Designing a minibinder for a Cytophagales restriction endonuclease

A largely helical protein surface poses a chemical problem: oily side chains lie among charged and polar ones, and a partner must cover the former while repaying the latter for any water it displaces. Our target is a restriction endonuclease from Cytophagales, or possibly one domain of it, and our binder is a 70-residue miniprotein. All structures and binding effects here are model predictions, and none is an experimental finding.

Target sequence: MTNKEAYKLISVLMDIQASAGTKLEHAKNQTLKNASAFIEAYNDKLEDLNIDYCSTDDKGNIIRTAQGHYLFTKDNQRALSKELKKFMDSDVIVPFEIVSTGDKKGLSEPLVEYLAQAGFVRERLRVV

Starting binder: EEDEEELEEKAEKLIKLFEKAAKNPKKREEFWEEFFKLEKEDSDIVDFILQNYIFPSIIKKYAKLKKKNQ

This is the structural model for those sequences.
Amino acid sequence: MTNKEAYKLISVLMDIQASAGTKLEHAKNQTLKNASAFIEAYNDKLEDLNIDYCSTDDKGNIIRTAQGHYLFTKDNQRALSKELKKFMDSDVIVPFEIVSTGDKKGLSEPLVEYLAQAGFVRERLRVV
Amino acid sequence: EEDEEELEEKAEKLIKLFEKAAKNPKKREEFWEEFFKLEKEDSDIVDFILQNYIFPSIIKKYAKLKKKNQ
Repeated sequence: MTNKEAYKLISVLMDIQASAGTKLEHAKNQTLKNASAFIEAYNDKLEDLNIDYCSTDDKGNIIRTAQGHYLFTKDNQRALSKELKKFMDSDVIVPFEIVSTGDKKGLSEPLVEYLAQAGFVRERLRVV
Repeated sequence: EEDEEELEEKAEKLIKLFEKAAKNPKKREEFWEEFFKLEKEDSDIVDFILQNYIFPSIIKKYAKLKKKNQ
């Protein structure tokens, strides 16, 4: 699982609606709880990348806009974007357990298909 | 040229749907359905939306959840 795939799954899970007391709700909440260390590590890595490429003054102090954002040269912005894409395509920095469920009540077919591919929804297999 | 303009229009539509989804839970599933459709067509557009709109929103939501659980 890549960092991009992991964060996309977390984003989808935060957005789906699960009725209280269902197996879907339990699986969603447990998976999100298990992912908290990944989220923190992901955010720390993004901060490290920003610091590696941001502009500094003559004394080495980080330059910020009036809004408090990092400032980048064009060349460093391109290098940062390349490194960010490489990081997102890399394997997850902190693996987490996906708590799966067979409960797909209330989910649309495209969401069920994605969530099954991601390992969150268990689809029933039939021996023919 | 035309493909770039058409892709920008699709990206703007999806961004507007994402913003509307923040206000309406029923629109959240609609956003992801359109996201997955567009991903099959052009993954670079959805990667742009992930990086610039979705990930910042998730970081804010996660920070709020940590404060509530204190």

Each mutant is made from, and compared with, the best design so far, called the current lead. Replacements are always in the binder. The first lead is the starting design, which the model cannot place on the target with confidence.

Mutant 1. Problem: F36 lies in the binder's second helix and has no reliable contacts, since the pose is unsettled. Would F36W be a stronger or a weaker candidate for binding? Solution: Weaker, the model suggests. The larger ring leaves the placement uncertain, so no contact can explain the drop. F36 stays.

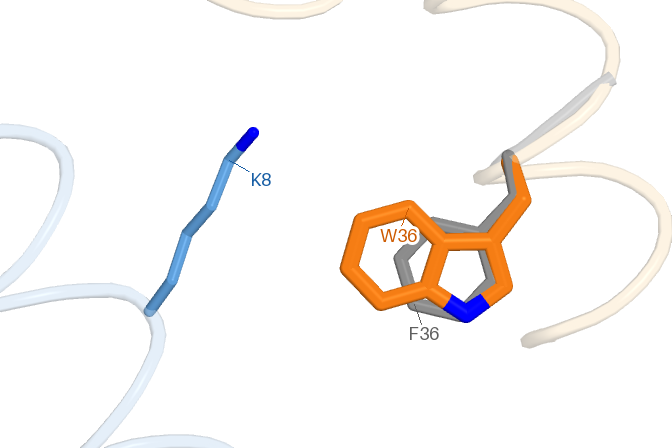
F36W near target K8, with the old binder laid onto the new pose; in the close-ups, old side chains are gray, new ones orange and target residues blue. These views use one predicted model apiece and draw its polar contacts as dashes; a bond that most other predictions lack is treated as absent in the text.

Mutant 2. Problem: E39, a turn further along that helix, also has no dependable partner. Is E39D a help, a hindrance or neither? Solution: Neither, by prediction. Aspartate keeps the charge on a shorter arm, but with neither design docked convincingly, we learn little about reach. The lead is unchanged.

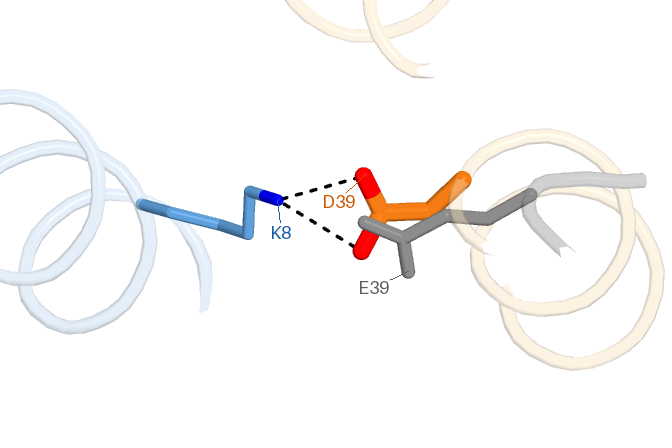
E39D, shown with target K8.

Mutant 3. Problem: L65, late in the third helix, has no established contacts either. Does L65Y outperform the current lead? Solution: It does, in the prediction, and a confident pose emerges. Y65 rests against target M14, N29 and L32 and hydrogen-bonds to both the backbone and side chain of N29. Tyrosine probably suits this mixed patch because its ring covers nonpolar atoms while its hydroxyl can meet polar ones. L65Y is carried forward.

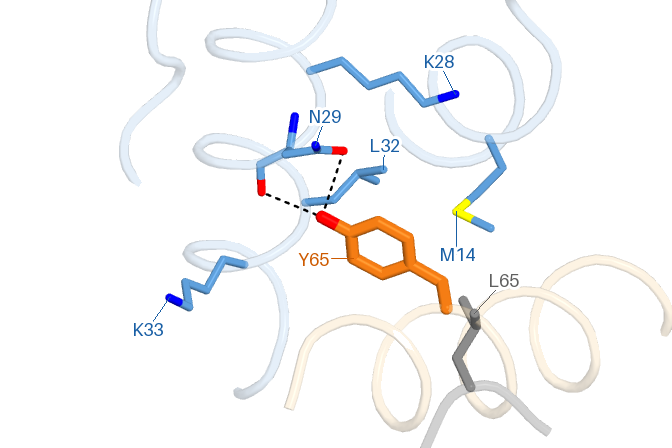
L65Y among target M14, K28, N29, L32 and K33.

Mutant 4. Problem: K61, in the third helix, forms a salt bridge with target D15. If only gains in binding are worth keeping, does K61R qualify? Solution: It qualifies; predicted binding rises greatly. R61 retains the bridge, lies against target M14 and hydrogen-bonds to its backbone. Elsewhere, binder E29 gains a hydrogen bond to the backbone of target Q17, while binder W32 loses touch with target L111. Arginine's broad, flat head can likely serve acid and backbone together, as lysine's single amine does less easily. K61R joins the lead.

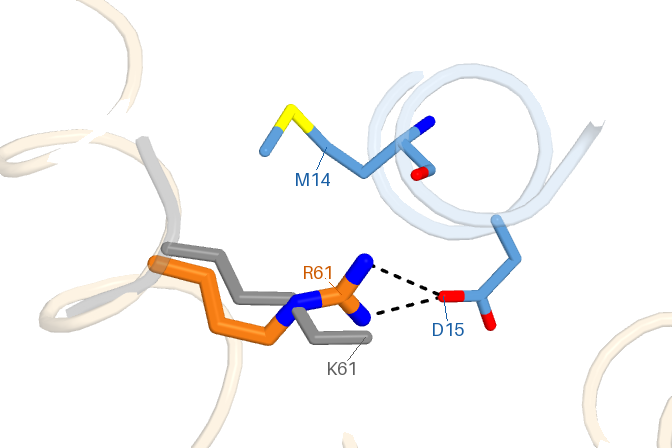
K61R beside target M14 and D15.

Mutant 5. Problem: F35, in the second helix, leans on target K8. Would F35L make a stronger or a weaker candidate? Solution: Neither; the two are predicted to be about equal. L35 has no lasting contact, and binder L50 and F55 lose target K8 and M88 respectively, but binder P25 picks up target Q17. That gain may offset the losses. The lead keeps F35.

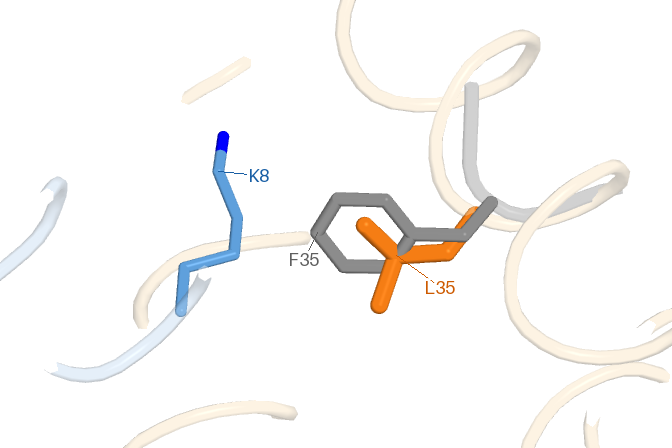
F35L, shown with target K8.

Mutant 6. Problem: In the current lead, Y65 touches target L32 and hydrogen-bonds to the backbone of target N29. What is the verdict on Y65K: help, hindrance or neither? Solution: A hindrance, as modelled. K65 finds no regular partner. Binder R61 also stops packing against target M14, and binder Y62 loses its packing and backbone hydrogen bond with target L32. The ring at 65 seems to steady its neighbours in a way a flexible lysine cannot. Y65 stays.

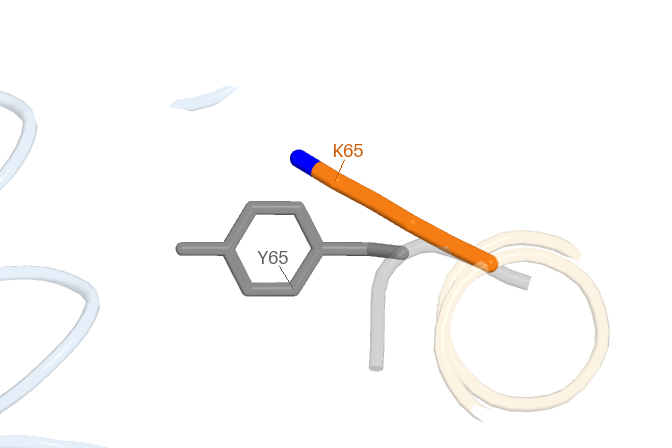
Y65K, with the old binder laid onto the new pose and no target residue close enough to draw.

Mutant 7. Problem: With the binder now docked, F36 sits against target Y114. Is it fair to say that F36E outperforms the lead? Solution: No; it is predicted to do far worse, and the model can no longer settle on a pose. A carboxylate is costly to strip of water, and probably makes a poor substitute for a ring against the target's tyrosine. F36 is retained.

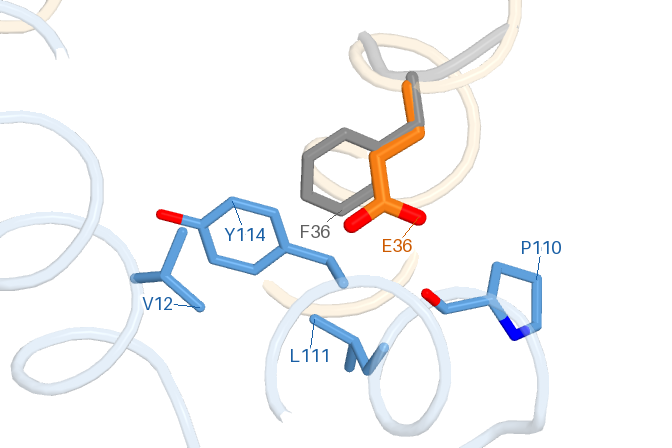
F36E laid onto the earlier design's pose, near target V12, P110, L111 and Y114.

Mutant 8. Problem: E39 now forms a salt bridge with target K8. Does E39D, tried in this docked setting, qualify as an improvement? Solution: It doesn't; predicted binding goes down. D39 still bridges to K8, so the contacts alone do not explain the loss. The shorter arm may give poorer geometry, or aspartate may favor the helix less, and either cost could have been hidden while the binder lacked a pose. E39 stays.

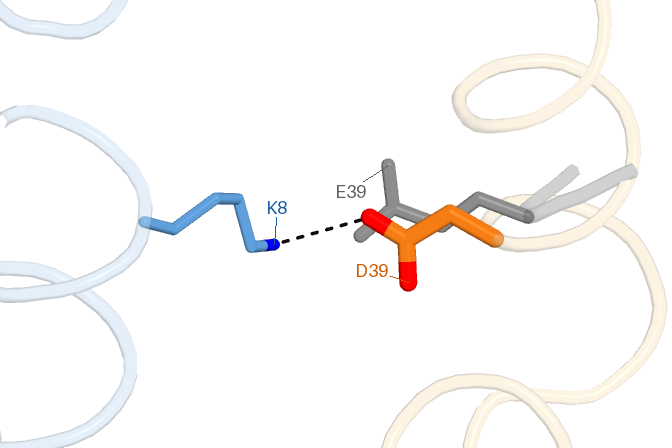
E39D beside target K8.

Mutant 9. Problem: I54, in the third helix, only grazes target S11. Would I54Y be a stronger or a weaker candidate? Solution: Much weaker, according to the model, with no trustworthy pose remaining. A light contact need not mean spare room: the long, rigid tyrosine may crowd the target or disturb the binder's own packing. The lead keeps I54.

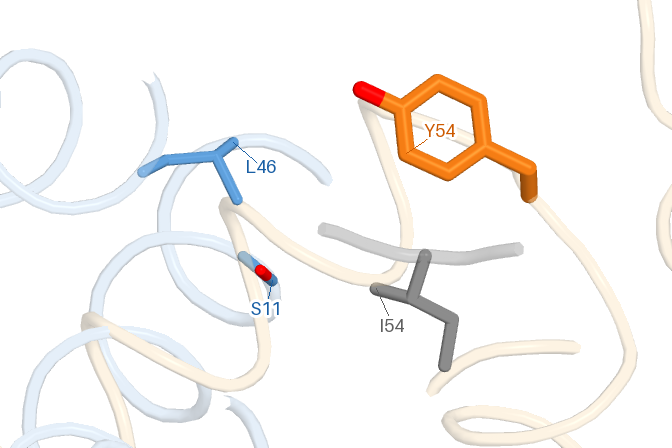
I54Y laid onto the earlier design's pose, near target S11 and L46.

Mutant 10. Problem: F35 still lies against target K8, a positively charged residue. Does F35D help, hinder or do neither? Solution: It is predicted to hinder severely, and the placement becomes uncertain. An acid beside a lysine sounds attractive, but much of lysine is a hydrocarbon chain. Since leucine was tolerated here, the likely trouble is putting a small charged group where nonpolar bulk is needed. F35 stays.

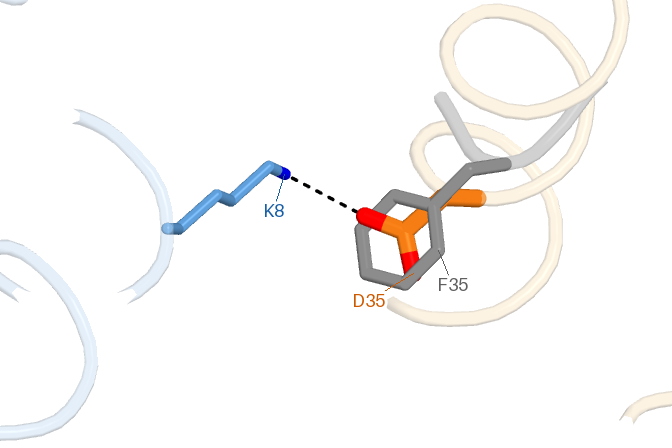
F35D, shown with target K8.

Mutant 11. Problem: F36 contacts target Y114, and alanine would trim it to a methyl group. Does F36A outperform the lead? Solution: No; it falls far short in the prediction. A36 holds no persistent contact. Binder F55 gains a backbone hydrogen bond to target Y7 but loses target M88, and binder E29 loses target L111. So the position seems to need bulk as well as nonpolar character, though tryptophan's poorer showing in the undocked binder cautions against simply going larger. F36 remains.

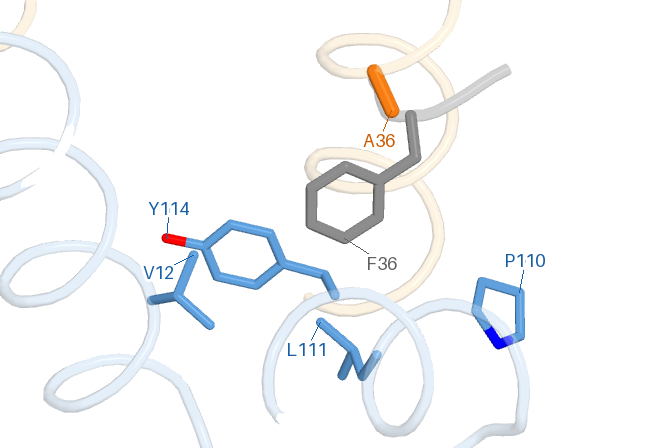
F36A near target V12, P110, L111 and Y114.

Mutant 12. Problem: K60, in the third helix, has no regular contact with the target. Does reversing its charge with K60E qualify as a gain? Solution: It qualifies; predicted binding goes up. E60 has no regular contact either, so the effect appears indirect. Binder I58 trades target S11 for I10 and Y42, and binder I59 meets target I39. Meanwhile binder Y65 loses its hydrogen bond to the target N29 backbone, and binder K66 its salt bridge to target E40. The helix may settle into better nonpolar packing, though the contacts do not say why. K60E is carried forward.

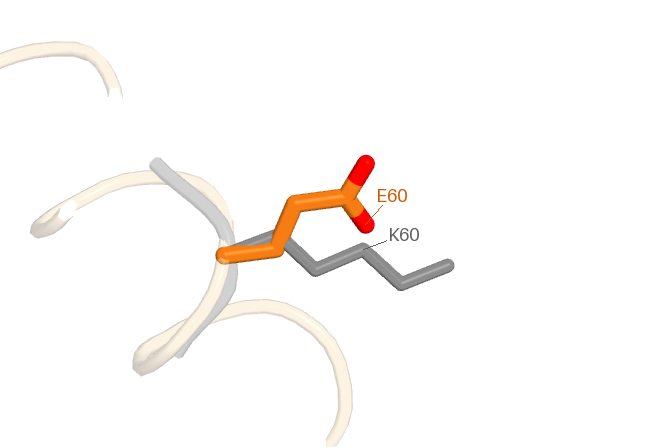
K60E, with no target residue near enough to draw.

Mutant 13. Problem: In this new lead, F35 again rests on target K8. Would F35L now be a stronger or a weaker candidate? Solution: Weaker, the model indicates. As before, L35 makes no lasting contact and binder L50 loses K8; this time binder D47 gains a salt bridge to target K85. Leucine seems a marginal stand-in for the ring, with a cost that depends on how the rest of the interface adjusts. F35 is kept.

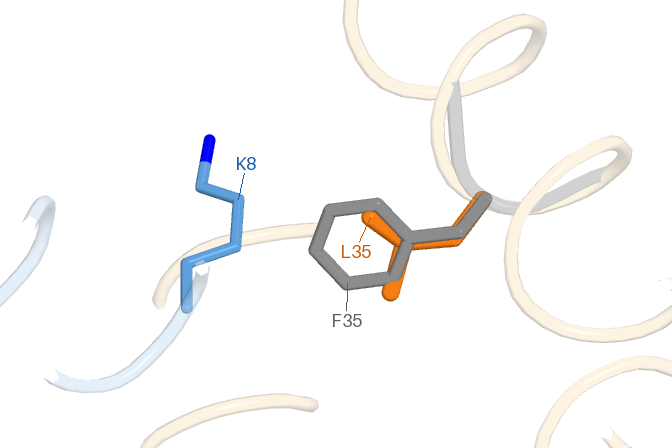
F35L in the E60 background, shown with target K8.

Mutant 14. Problem: P56, within the third helix, just brushes target Y42. Is P56K a help, a hindrance or neither? Solution: A large hindrance, as computed. K56 engages nothing consistently, while binder L50 loses target K8 and binder I59 loses target I39. Proline often bends a helix, and losses on both sides of it suggest that its shape helps present this one to the target. P56 stays.

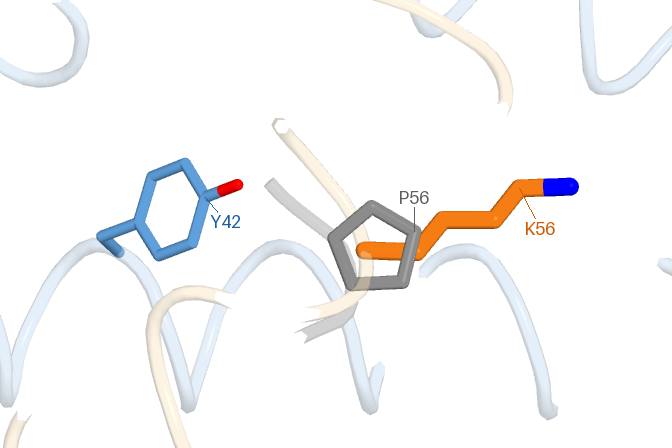
P56K near target Y42.

Mutant 15. Problem: K20, in the first helix, has no steady partner on the target. Does K20E outperform the lead? Solution: No; predicted performance is on par. E20 likewise stays clear of the target. The same swap helped at position 60, so that benefit probably reflects its location more than a general preference for negative charge. The lead is unchanged.

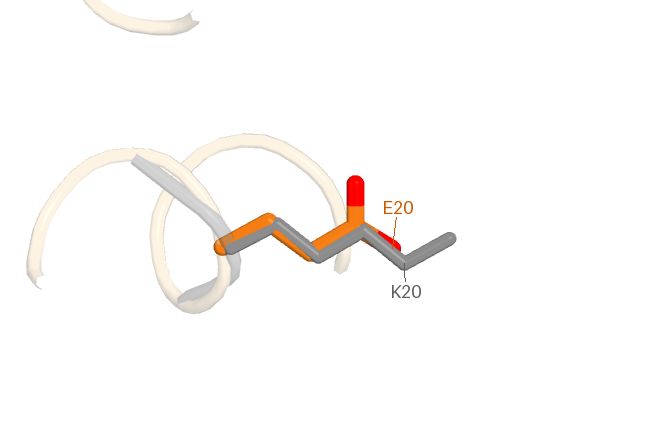
K20E, with no target residue within drawing range.

Mutant 16. Problem: I59, in the third helix, packs against target I39 and N43. Does I59P earn a place by improving binding? Solution: It doesn't; predicted binding is flat. P59 contacts target Y42 and N43, and binder E33 gains packing against target S108. Binder I58 loses target I10 and Y42, and binder D47 no longer packs against target K4. Proline's small nonpolar ring appears acceptable here, with gains and losses roughly cancelling. I59 is retained.

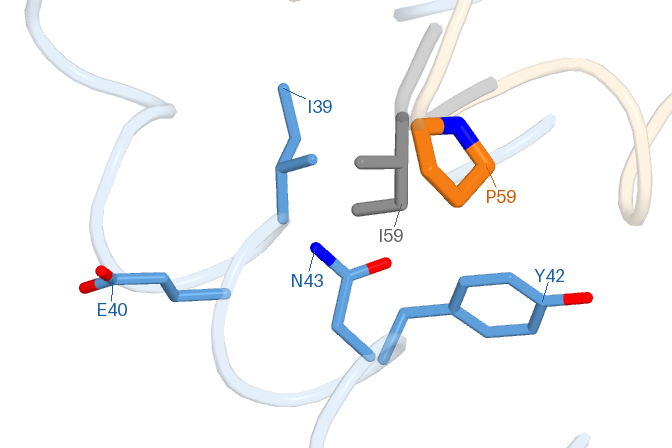
I59P among target I39, E40, Y42 and N43.

Mutant 17. Problem: F55, in the third helix, nestles among target K4, Y7, K8, Y42 and M88. Would F55M be a stronger or a weaker candidate? Solution: Neither; the model finds them about equivalent. M55 keeps Y7, Y42 and M88 but gives up the lysines. Binder I59 gains target Y42, and binder Y65 recovers its hydrogen bond to the target N29 backbone. A pliable nonpolar chain seems able to fill the heart of this pocket. The lead keeps F55.

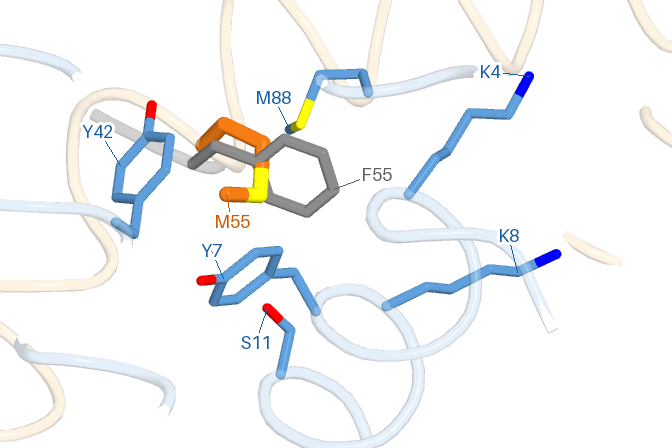
F55M among target K4, Y7, K8, S11, Y42 and M88.

Mutant 18. Problem: W32, in the second helix, spans target K8, S11, V12 and D15 and hydrogen-bonds to D15. What is the verdict on W32N? Solution: A major hindrance, by prediction, and the binder loses its well-defined pose. Asparagine can donate a hydrogen bond, but it is probably far too small and polar to replace the indole's broad cover over the target helix. W32 stays.

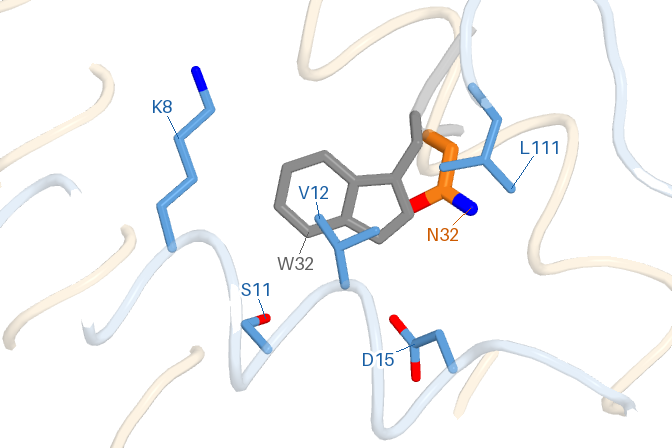
W32N with target K8, S11, V12, D15 and L111.

The best design overall is mutant 12, which carries K60E/K61R/L65Y. It is predicted to bind far better than the start, with a confidently modelled interface.

Final binder: EEDEEELEEKAEKLIKLFEKAAKNPKKREEFWEEFFKLEKEDSDIVDFILQNYIFPSIIERYAKYKKKNQ

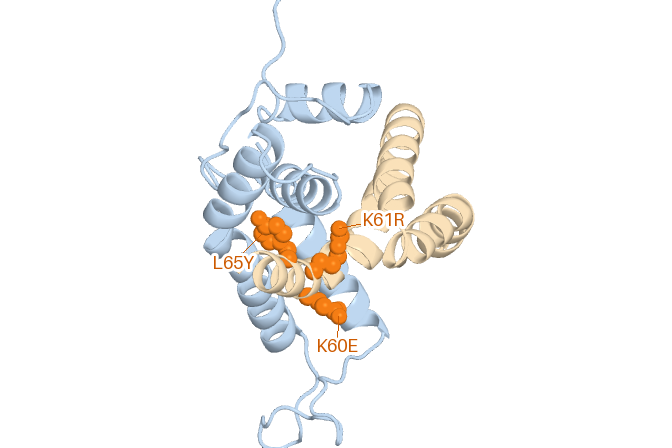
The final complex, with the target pale blue, the binder pale orange and side chains that differ from the start as orange spheres.

What, then, does this target want? The predictions favor aromatic cover from the binder's second helix: W32 across target K8, S11, V12 and D15, F35 against target K8, and F36 against target Y114. Beside them, glutamate is preferred to aspartate at 39 for the salt bridge to target K8.

On the third helix, they favor arginine at 61 for target M14 and D15, tyrosine at 65 for target N29 and L32, and glutamate over lysine at 60, apparently for indirect reasons. The pocket formed by target Y7, Y42 and M88 accepts phenylalanine or methionine at 55, and position 59 accepts isoleucine or proline. Binder I58 and Y62 also pack extensively in the model, though neither was varied.

The predictions argue against shrinking the rings at 32, 35 and 36, putting acids at 35 or 36, enlarging I54 to tyrosine, and swapping P56 or Y65 for lysine. Even a residue that scarcely meets the target may be holding the interface in shape.